# Designing a nanobody against an HNH endonuclease

The target is an HNH endonuclease from Neisseriaceae, possibly a single domain of it: MPIKNLAVGNILTNRELMDRFKVSNSGGMRRGHQTNSLVLVHNTTSSTTDSIYHDEWKVVNGKRILHYTGMGQVGDQDINFSQNKTLSESNMNNVNIYLFSNDAPNSYKYEGKVRLSSSPYSAQQKDKNGELRKVYVFPLELI

The starting nanobody, numbered sequentially like the target, is: EVQLVESGGGVVQPGGSLRLSCVASRIILGLRVVAWYRQTPGNQRDWLATIFTDGSTYYADSVKGRFTVSRDNAKNTVYLQMNSLRPEDTALYYCRDLREGYWGQGTLVTVSS

Here is the predicted structure of the unmutated complex.
């Protein structure tokens, strides 16, 4: 199925996500060079207390903004690392960003295309070992 | 308003079986990806199984081989067949329409000797 036929609310398996976007089989930020895409996965499933990504929807003036935590499980995150860089530069690099929510294993619900609503910012959050560390948070709005 | 209603819970001895039902109002479950979860007091809801619109199914390792999810579109119903029940399967069981994300009130399963 081409990307253009993807409707908000459609639920894809991991295989379908990989096939449509030509992305890897795992990770919260998956770059698809062949499709000029960046797939973001917002994990909403219940997880252990050692979950390290604290993504959060906030409503500002009636608009929903997803505060999406960058890549990096241990120690301070690097804004220039891997897809953190792709996302931080997305206003200039013409990469299309597609947001999915993962409410159950192998179930990825398409939420829509997103863009940075404002500059990424740093925050303190616990890493997978429970140690405070610097993360980067990307404010994303649906287009 | 969409409502999901689970039923079929009860008390059963270890090794026993139960079949849970999930019925919905105002949506056609055959057109939805439906998942089952369970919850014990003080814990978050654990995913158990998912059935997709094409009928394919996926299971958590803890229940694989013992639980089977299925649907009957004529009755607008999704089932969870639970076999070889163990005391650790005691929980409140929920179905969920993954498109809209609604939860029901749940149905209680108690496995005790």
């Amino acid at each position: 199925m081409p990307i253009k036929n993807l409707a908000v609310g459609n639920i894809l398996t991991n295989r379908e996500l990989m096939d449509r976007f030509k992305v890897s089989n795992s990770g919260g930020m998956r770059r698809g060079h062949q499709t000029n895409s960046l797939v973001l996965v917002h994990n909403t499933t219940s997880s252990t207390t050692d979950s390290i990504y604290h993504d959060e929807w906030k409503v500002v003036n009636g608009k929903r903004i997803l505060h999406y935590t960058g890549m990096g499980q241990v120690g301070d995150q690097d804004i220039n690392f891997s897809q953190n860089k792709t996302l931080s530069e997305s206003n200039m690099n013409n990469v299309n960003i597609y947001l999915f929510s993962n409410d159950a294993p192998n179930s990825y619900k398409y939420e829509g295309k997103v863009r940075l609503s404002s500059s990424p910012y740093s925050a303190q959050q616990k890493d997978k070992n429970g140690e405070l560390r610097k993360v980067y948070v990307f404010p994303l709005e649906l287009i | 308003e969409v409502q999901l209603v689970e039923s079929g819970g009860g008390v059963v001895q270890p090794g026993g079986s139960l079949r849970l039902s999930c019925v919905a109002s105002r949506i056609i479950l055959g057109l939805r990806v439906v998942a089952w979860y369970r919850q014990t007091p003080g814990n978050q809801r654990d995913w158990l199984a998912t059935i997709f619109t094409d009928g394919s199914t996926y299971y958590a390792d803890s229940v694989k081989g013992r639980f089977t999810v299925s649907r009957d579109n004529a009755k607008n119903t999704v089932y969870l067949q639970m076999n070889s029940l163990r005391p650790e399967d005691t929980a409140l069981y929920y179905c969920r329409d993954l498109r809209e994300g609604y939860w029901g009130q749940g149905t209680l399963v108690t496995v005790s000797s």

All structures and binding effects here are predicted, not measured.

## CDR2 and position 99 of CDR3

The first design makes Ser56→Arg in CDR2. Its predicted effect is to reduce binding greatly relative to the reference, the best design so far, which here is the starting nanobody. Ser56 has no lasting contact with the target, and with arginine the binder has no reliable placement. The contacts do not explain the loss.

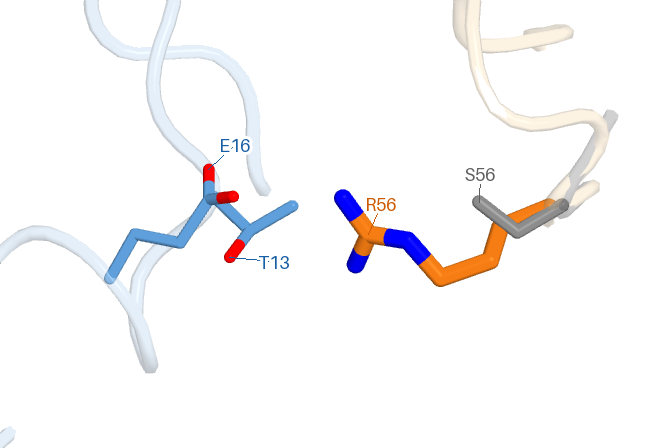
Ser56→Arg is overlaid on the reference pose near target Thr13 and Glu16, with the old side chain gray, the new one orange and target residues blue. These views use one predicted model apiece and draw its polar contacts as dashes; the text goes by what most predictions agree on, which may be fewer bonds.

The next design carries Phe52→Gln in CDR2 and Arg99→Phe in CDR3, and predicted affinity decreases. In the reference, Phe52 rests on target Thr13, while Arg99 lies against target Gly9 and hydrogen-bonds through its backbone to target Lys109. The variant's position is uncertain. Trading a ring for a polar amide at 52 may cost packing, but either mutation could be responsible.

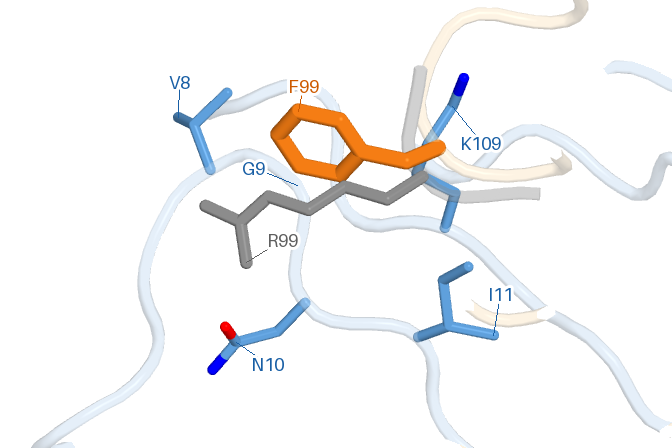
Arg99→Phe is shown with target Gly9, Ile11 and Lys109.

Combining Ser56→Arg with Arg99→Thr is expected to leave the binder better able to bind. Arg56 now forms a salt bridge with Glu16, on a target helix. Thr99 only grazes target Gly9, Ile11 and Lys109. Elsewhere, Phe52 gains contact with target Ile11 and Tyr58 with target Thr13, while framework Trp47 leaves target Ala104.

The same Arg56 fared badly beside Arg99, so position 99 matters in this background. Perhaps removing a long, positive side chain near target Lys109 lets the binder settle where the salt bridge can form. Both mutations enter the new reference.

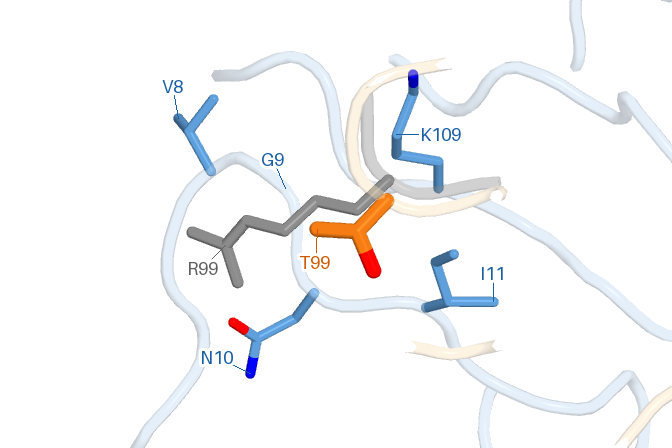
Arg99→Thr is shown with target Gly9, Ile11 and Lys109.

## The surface around target Ile11 and Ser107

Prediction places Thr50→Tyr, in CDR2, far below the reference. Thr50 just brushes target Ser107, and with tyrosine no dependable complex emerges. A light contact need not mean spare room, and the ring may simply be too large.

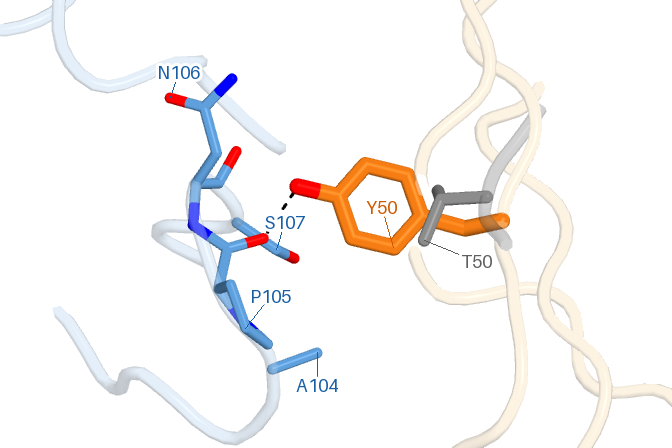
Thr50→Tyr is shown with target Ala104, Pro105, Asn106 and Ser107.

The model suggests that Val33→Phe in CDR1, together with Arg56→Trp, leaves affinity much lower. Val33 normally sits against target Ile11 on a strand, a pairing of two compact, branched hydrophobic groups. Phenylalanine could crowd it, and tryptophan cannot make the salt bridge to target Glu16. With no clear pose for the variant, both explanations remain open.

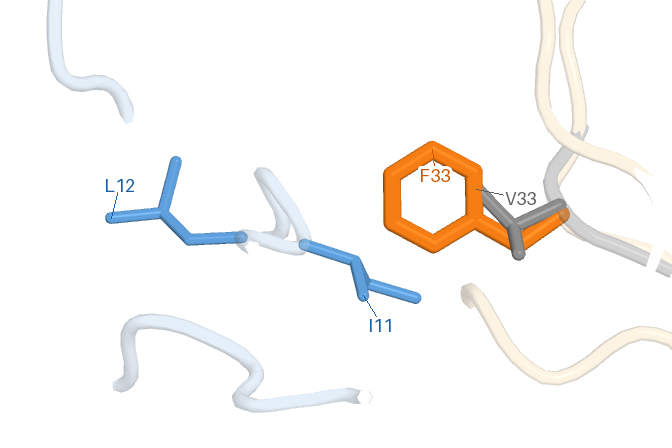
Val33→Phe is overlaid on the reference pose beside target Ile11 and Leu12.

All told, the design with Phe52→Leu and, in CDR3, Leu98→Val is predicted to bind far more weakly. In the reference, Phe52 spans target Ile11 and Thr13, and Leu98 meets the methyl group of target Ala104. The variant cannot be placed reliably. Both replacements are hydrophobic but smaller, so they may fall short of these partners.

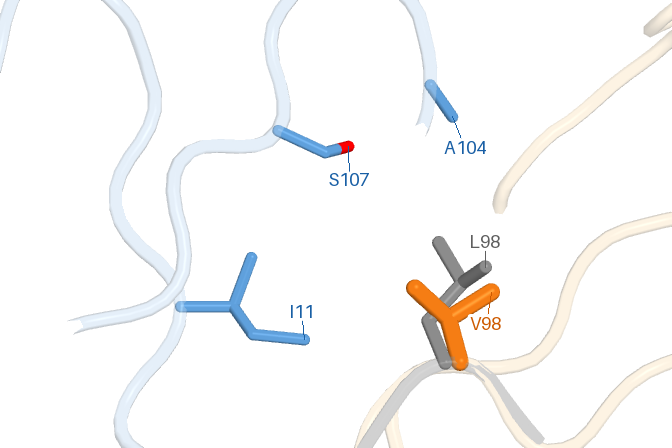
Leu98→Val is overlaid on the reference pose near target Ile11, Ala104 and Ser107.

Pairing Phe52→Leu with Leu98→Ile also sharply reduces predicted binding, and the pose is again unresolved. Isoleucine keeps leucine's volume, so lost bulk at 98 cannot explain both results. The shared loss of the Phe52 ring could, as could the branching close to the backbone that valine and isoleucine have in common.

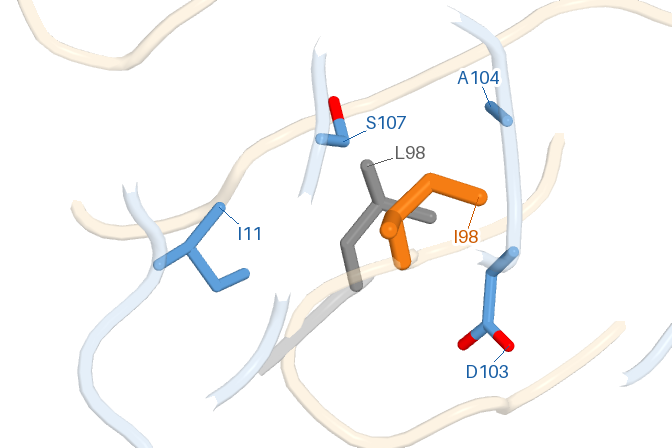
Leu98→Ile is shown with target Ile11, Asp103, Ala104 and Ser107.

## CDR3 and CDR1 away from direct contact

With Glu100→Lys in CDR3, predicted affinity increases. Neither side chain holds a contact with the target, so direct interactions do not explain the gain. Reversing the charge might alter longer-range electrostatics or the loop's preferred shape. Lys100 joins the reference.

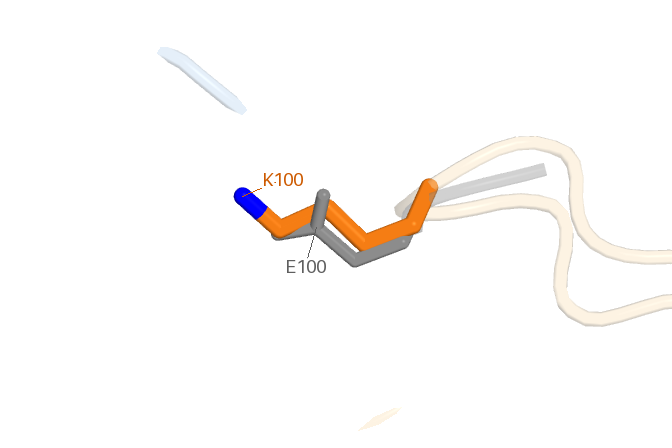
Glu100→Lys is shown, with no target residue close enough to draw.

The design with Leu31→Asn and Arg32→Asn, both in CDR1, is expected to bind better than that reference. Neither position engages the target consistently, before or after. Asparagine suits many turns and might help position neighbouring Val33, but the contacts offer no evidence for this, and neither mutation can be credited alone. Both are carried forward.

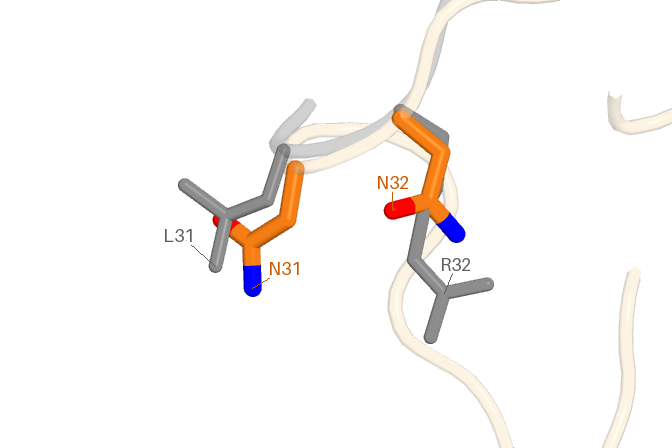
Leu31→Asn and Arg32→Asn are shown, with no target residue close enough to draw.

## Along target Asp103, Ala104 and Lys109

Leu98→Phe with Thr99→Ile falls far below the reference in predicted binding. In the current reference, the backbones of Leu98 and Thr99 both hydrogen-bond to target Lys109, and Leu98 still leans on target Ala104. The variant has no trustworthy pose. Backbone bonds need a close, well-aligned approach, which bulkier side chains may prevent.

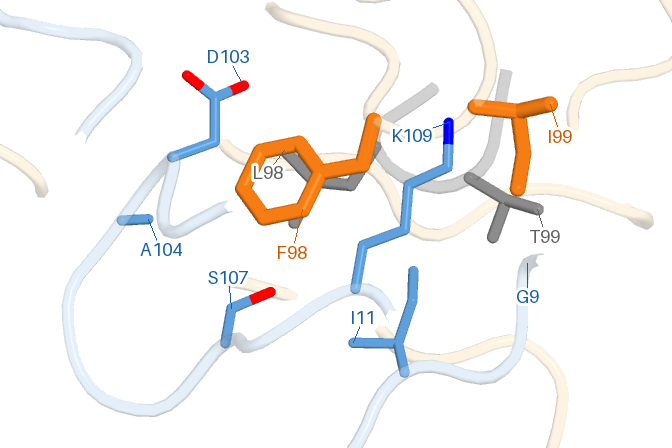
Leu98→Phe and Thr99→Ile are shown with target Gly9, Ile11, Ala104 and Lys109.

The model suggests that Tyr58→Gly in CDR2, with Gly101→Leu in CDR3, leaves affinity much lower. Tyr58 had covered target Thr13, and Gly101 had made glancing contact with target Lys109. Glycine removes the ring altogether, while leucine adds bulk and restricts the backbone at 101. Where the variant sits is unclear, and the two effects cannot be separated.

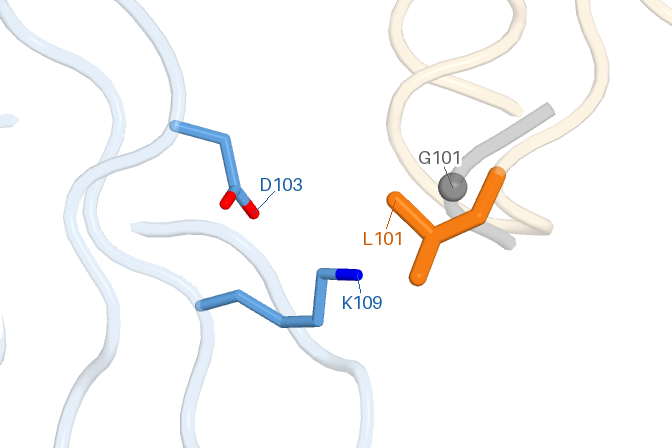
Gly101→Leu is shown with target Asp103 and Lys109.

Overall, Arg96→Ser in CDR3 plus Leu98→Ile is predicted to bind far more weakly, with no settled pose. Arg96 only skims target Asp103, though their opposite charges may still attract, and serine would lose that attraction. Isoleucine may also disturb the fit of position 98 against target Ala104 and Lys109. This design keeps Phe52, which adds suspicion of Ile98 without isolating it.

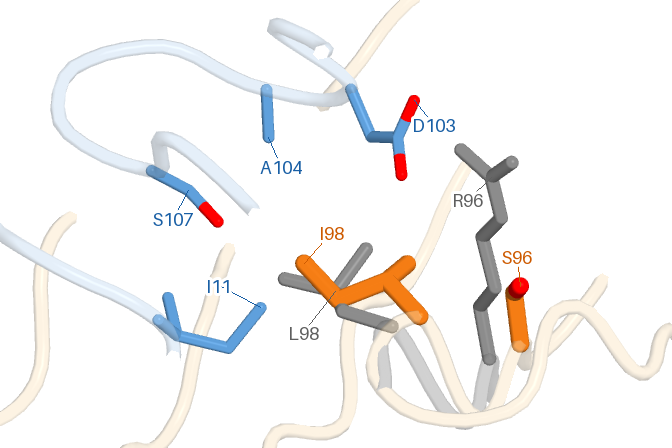
Leu98→Ile and Arg96→Ser are shown with target Ile11, Asp103, Ala104 and Ser107.

## The patch at target Ile11, Thr13 and Glu16

Val33→Met on its own greatly reduces predicted binding. Valine's snug contact with target Ile11 gives way to a complex that cannot be modelled with confidence. Methionine is hydrophobic too, but longer and more flexible. This result and the earlier phenylalanine design both fit a site with room only for a compact side chain.

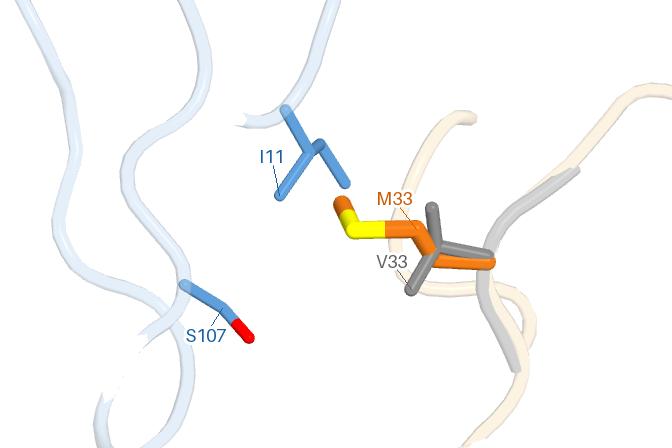
Val33→Met is overlaid on the reference pose near target Ile11 and Ser107.

With Phe52→His and Thr99→Asp, predicted affinity drops steeply and the binder's placement is uncertain. Histidine offers target Ile11 and Thr13 a smaller, more polar ring. Aspartate might seem a good partner for target Lys109, but Thr99 makes that bond through its backbone, so a charge need not help. Either mutation could account for the loss.

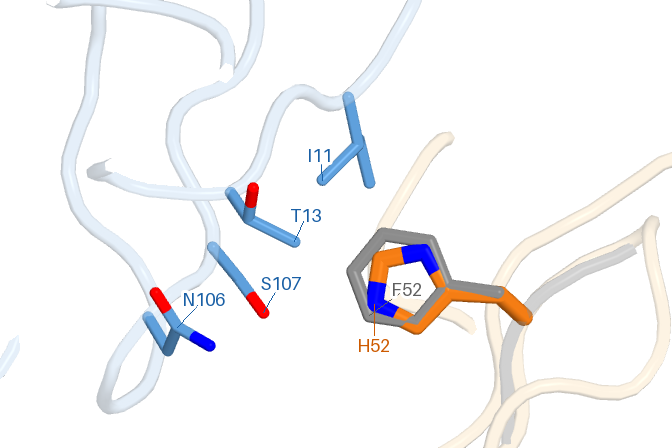
Phe52→His is overlaid on the reference pose near target Ile11, Thr13, Asn106 and Ser107.

Tyr58→Ser alone is expected to leave the binder much less able to bind. Tyrosine lies against target Thr13, whereas serine makes no persistent contact. Phe52 also loses target Ile11, and although Trp47 regains target Ala104, that evidently does not compensate. Both side chains carry a hydroxyl, so the ring's reach and surface probably matter, perhaps also by steadying Phe52.

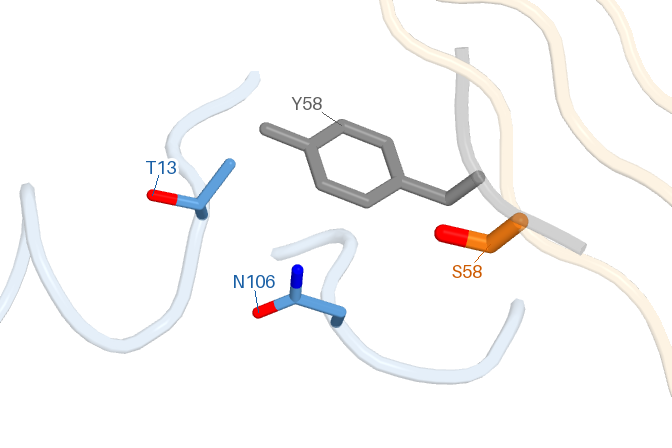
Tyr58→Ser is shown with target Thr13 and Asn106.

Prediction puts Thr50→Phe with Arg56→Phe far below the reference, without a convincing pose. One ring replaces the small threonine beside target Ser107, and the other removes the charge that pairs with target Glu16. Crowding at 50 would agree with the earlier tyrosine result, though the lost salt bridge may contribute as well.

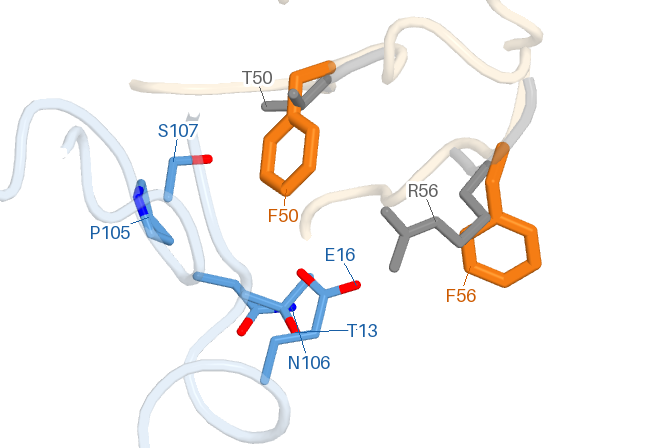
Thr50→Phe and Arg56→Phe are overlaid on the reference pose near target Thr13, Glu16 and Ser107.

## The whole interface

The best design overall carries Leu31→Asn, Arg32→Asn, Ser56→Arg, Arg99→Thr and Glu100→Lys. Its predicted binding is far better than that of the starting nanobody, and its interface is modelled with moderate confidence.

Its sequence is: EVQLVESGGGVVQPGGSLRLSCVASRIILGNNVVAWYRQTPGNQRDWLATIFTDGRTYYADSVKGRFTVSRDNAKNTVYLQMNSLRPEDTALYYCRDLTKGYWGQGTLVTVSS

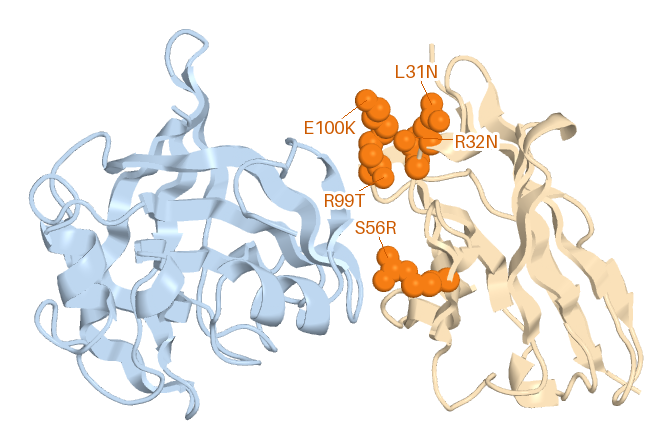
The final complex shows the target in pale blue, the binder in pale orange and the side chains that differ from the start as orange spheres.

The predictions favor a binder that covers target Ile11 and Thr13 with a compact valine at 33 and aromatic rings at 52 and 58. Single mutations support this at 33 and 58, while the evidence at 52 comes from paired changes. Arginine at 56 supplies a salt bridge to target Glu16, but is favored only alongside threonine at 99.

In CDR3, the predictions favor Leu98 against target Ala104, with the backbones of 98 and 99 bonding to target Lys109. In the framework, Tyr37 hydrogen-bonds to the backbone of target Asp103 and Trp47 rests on target Pro105, though neither binder residue was varied. Lys100 and the asparagine pair at 31 and 32 are favored without any lasting target contact.

The clearest things to avoid are a longer side chain at 33, an aromatic ring at 50 and a small side chain at 58. Every design that replaces Phe52, Leu98 or the established Arg56 also fares worse in the predictions, always with a second mutation that could share the blame.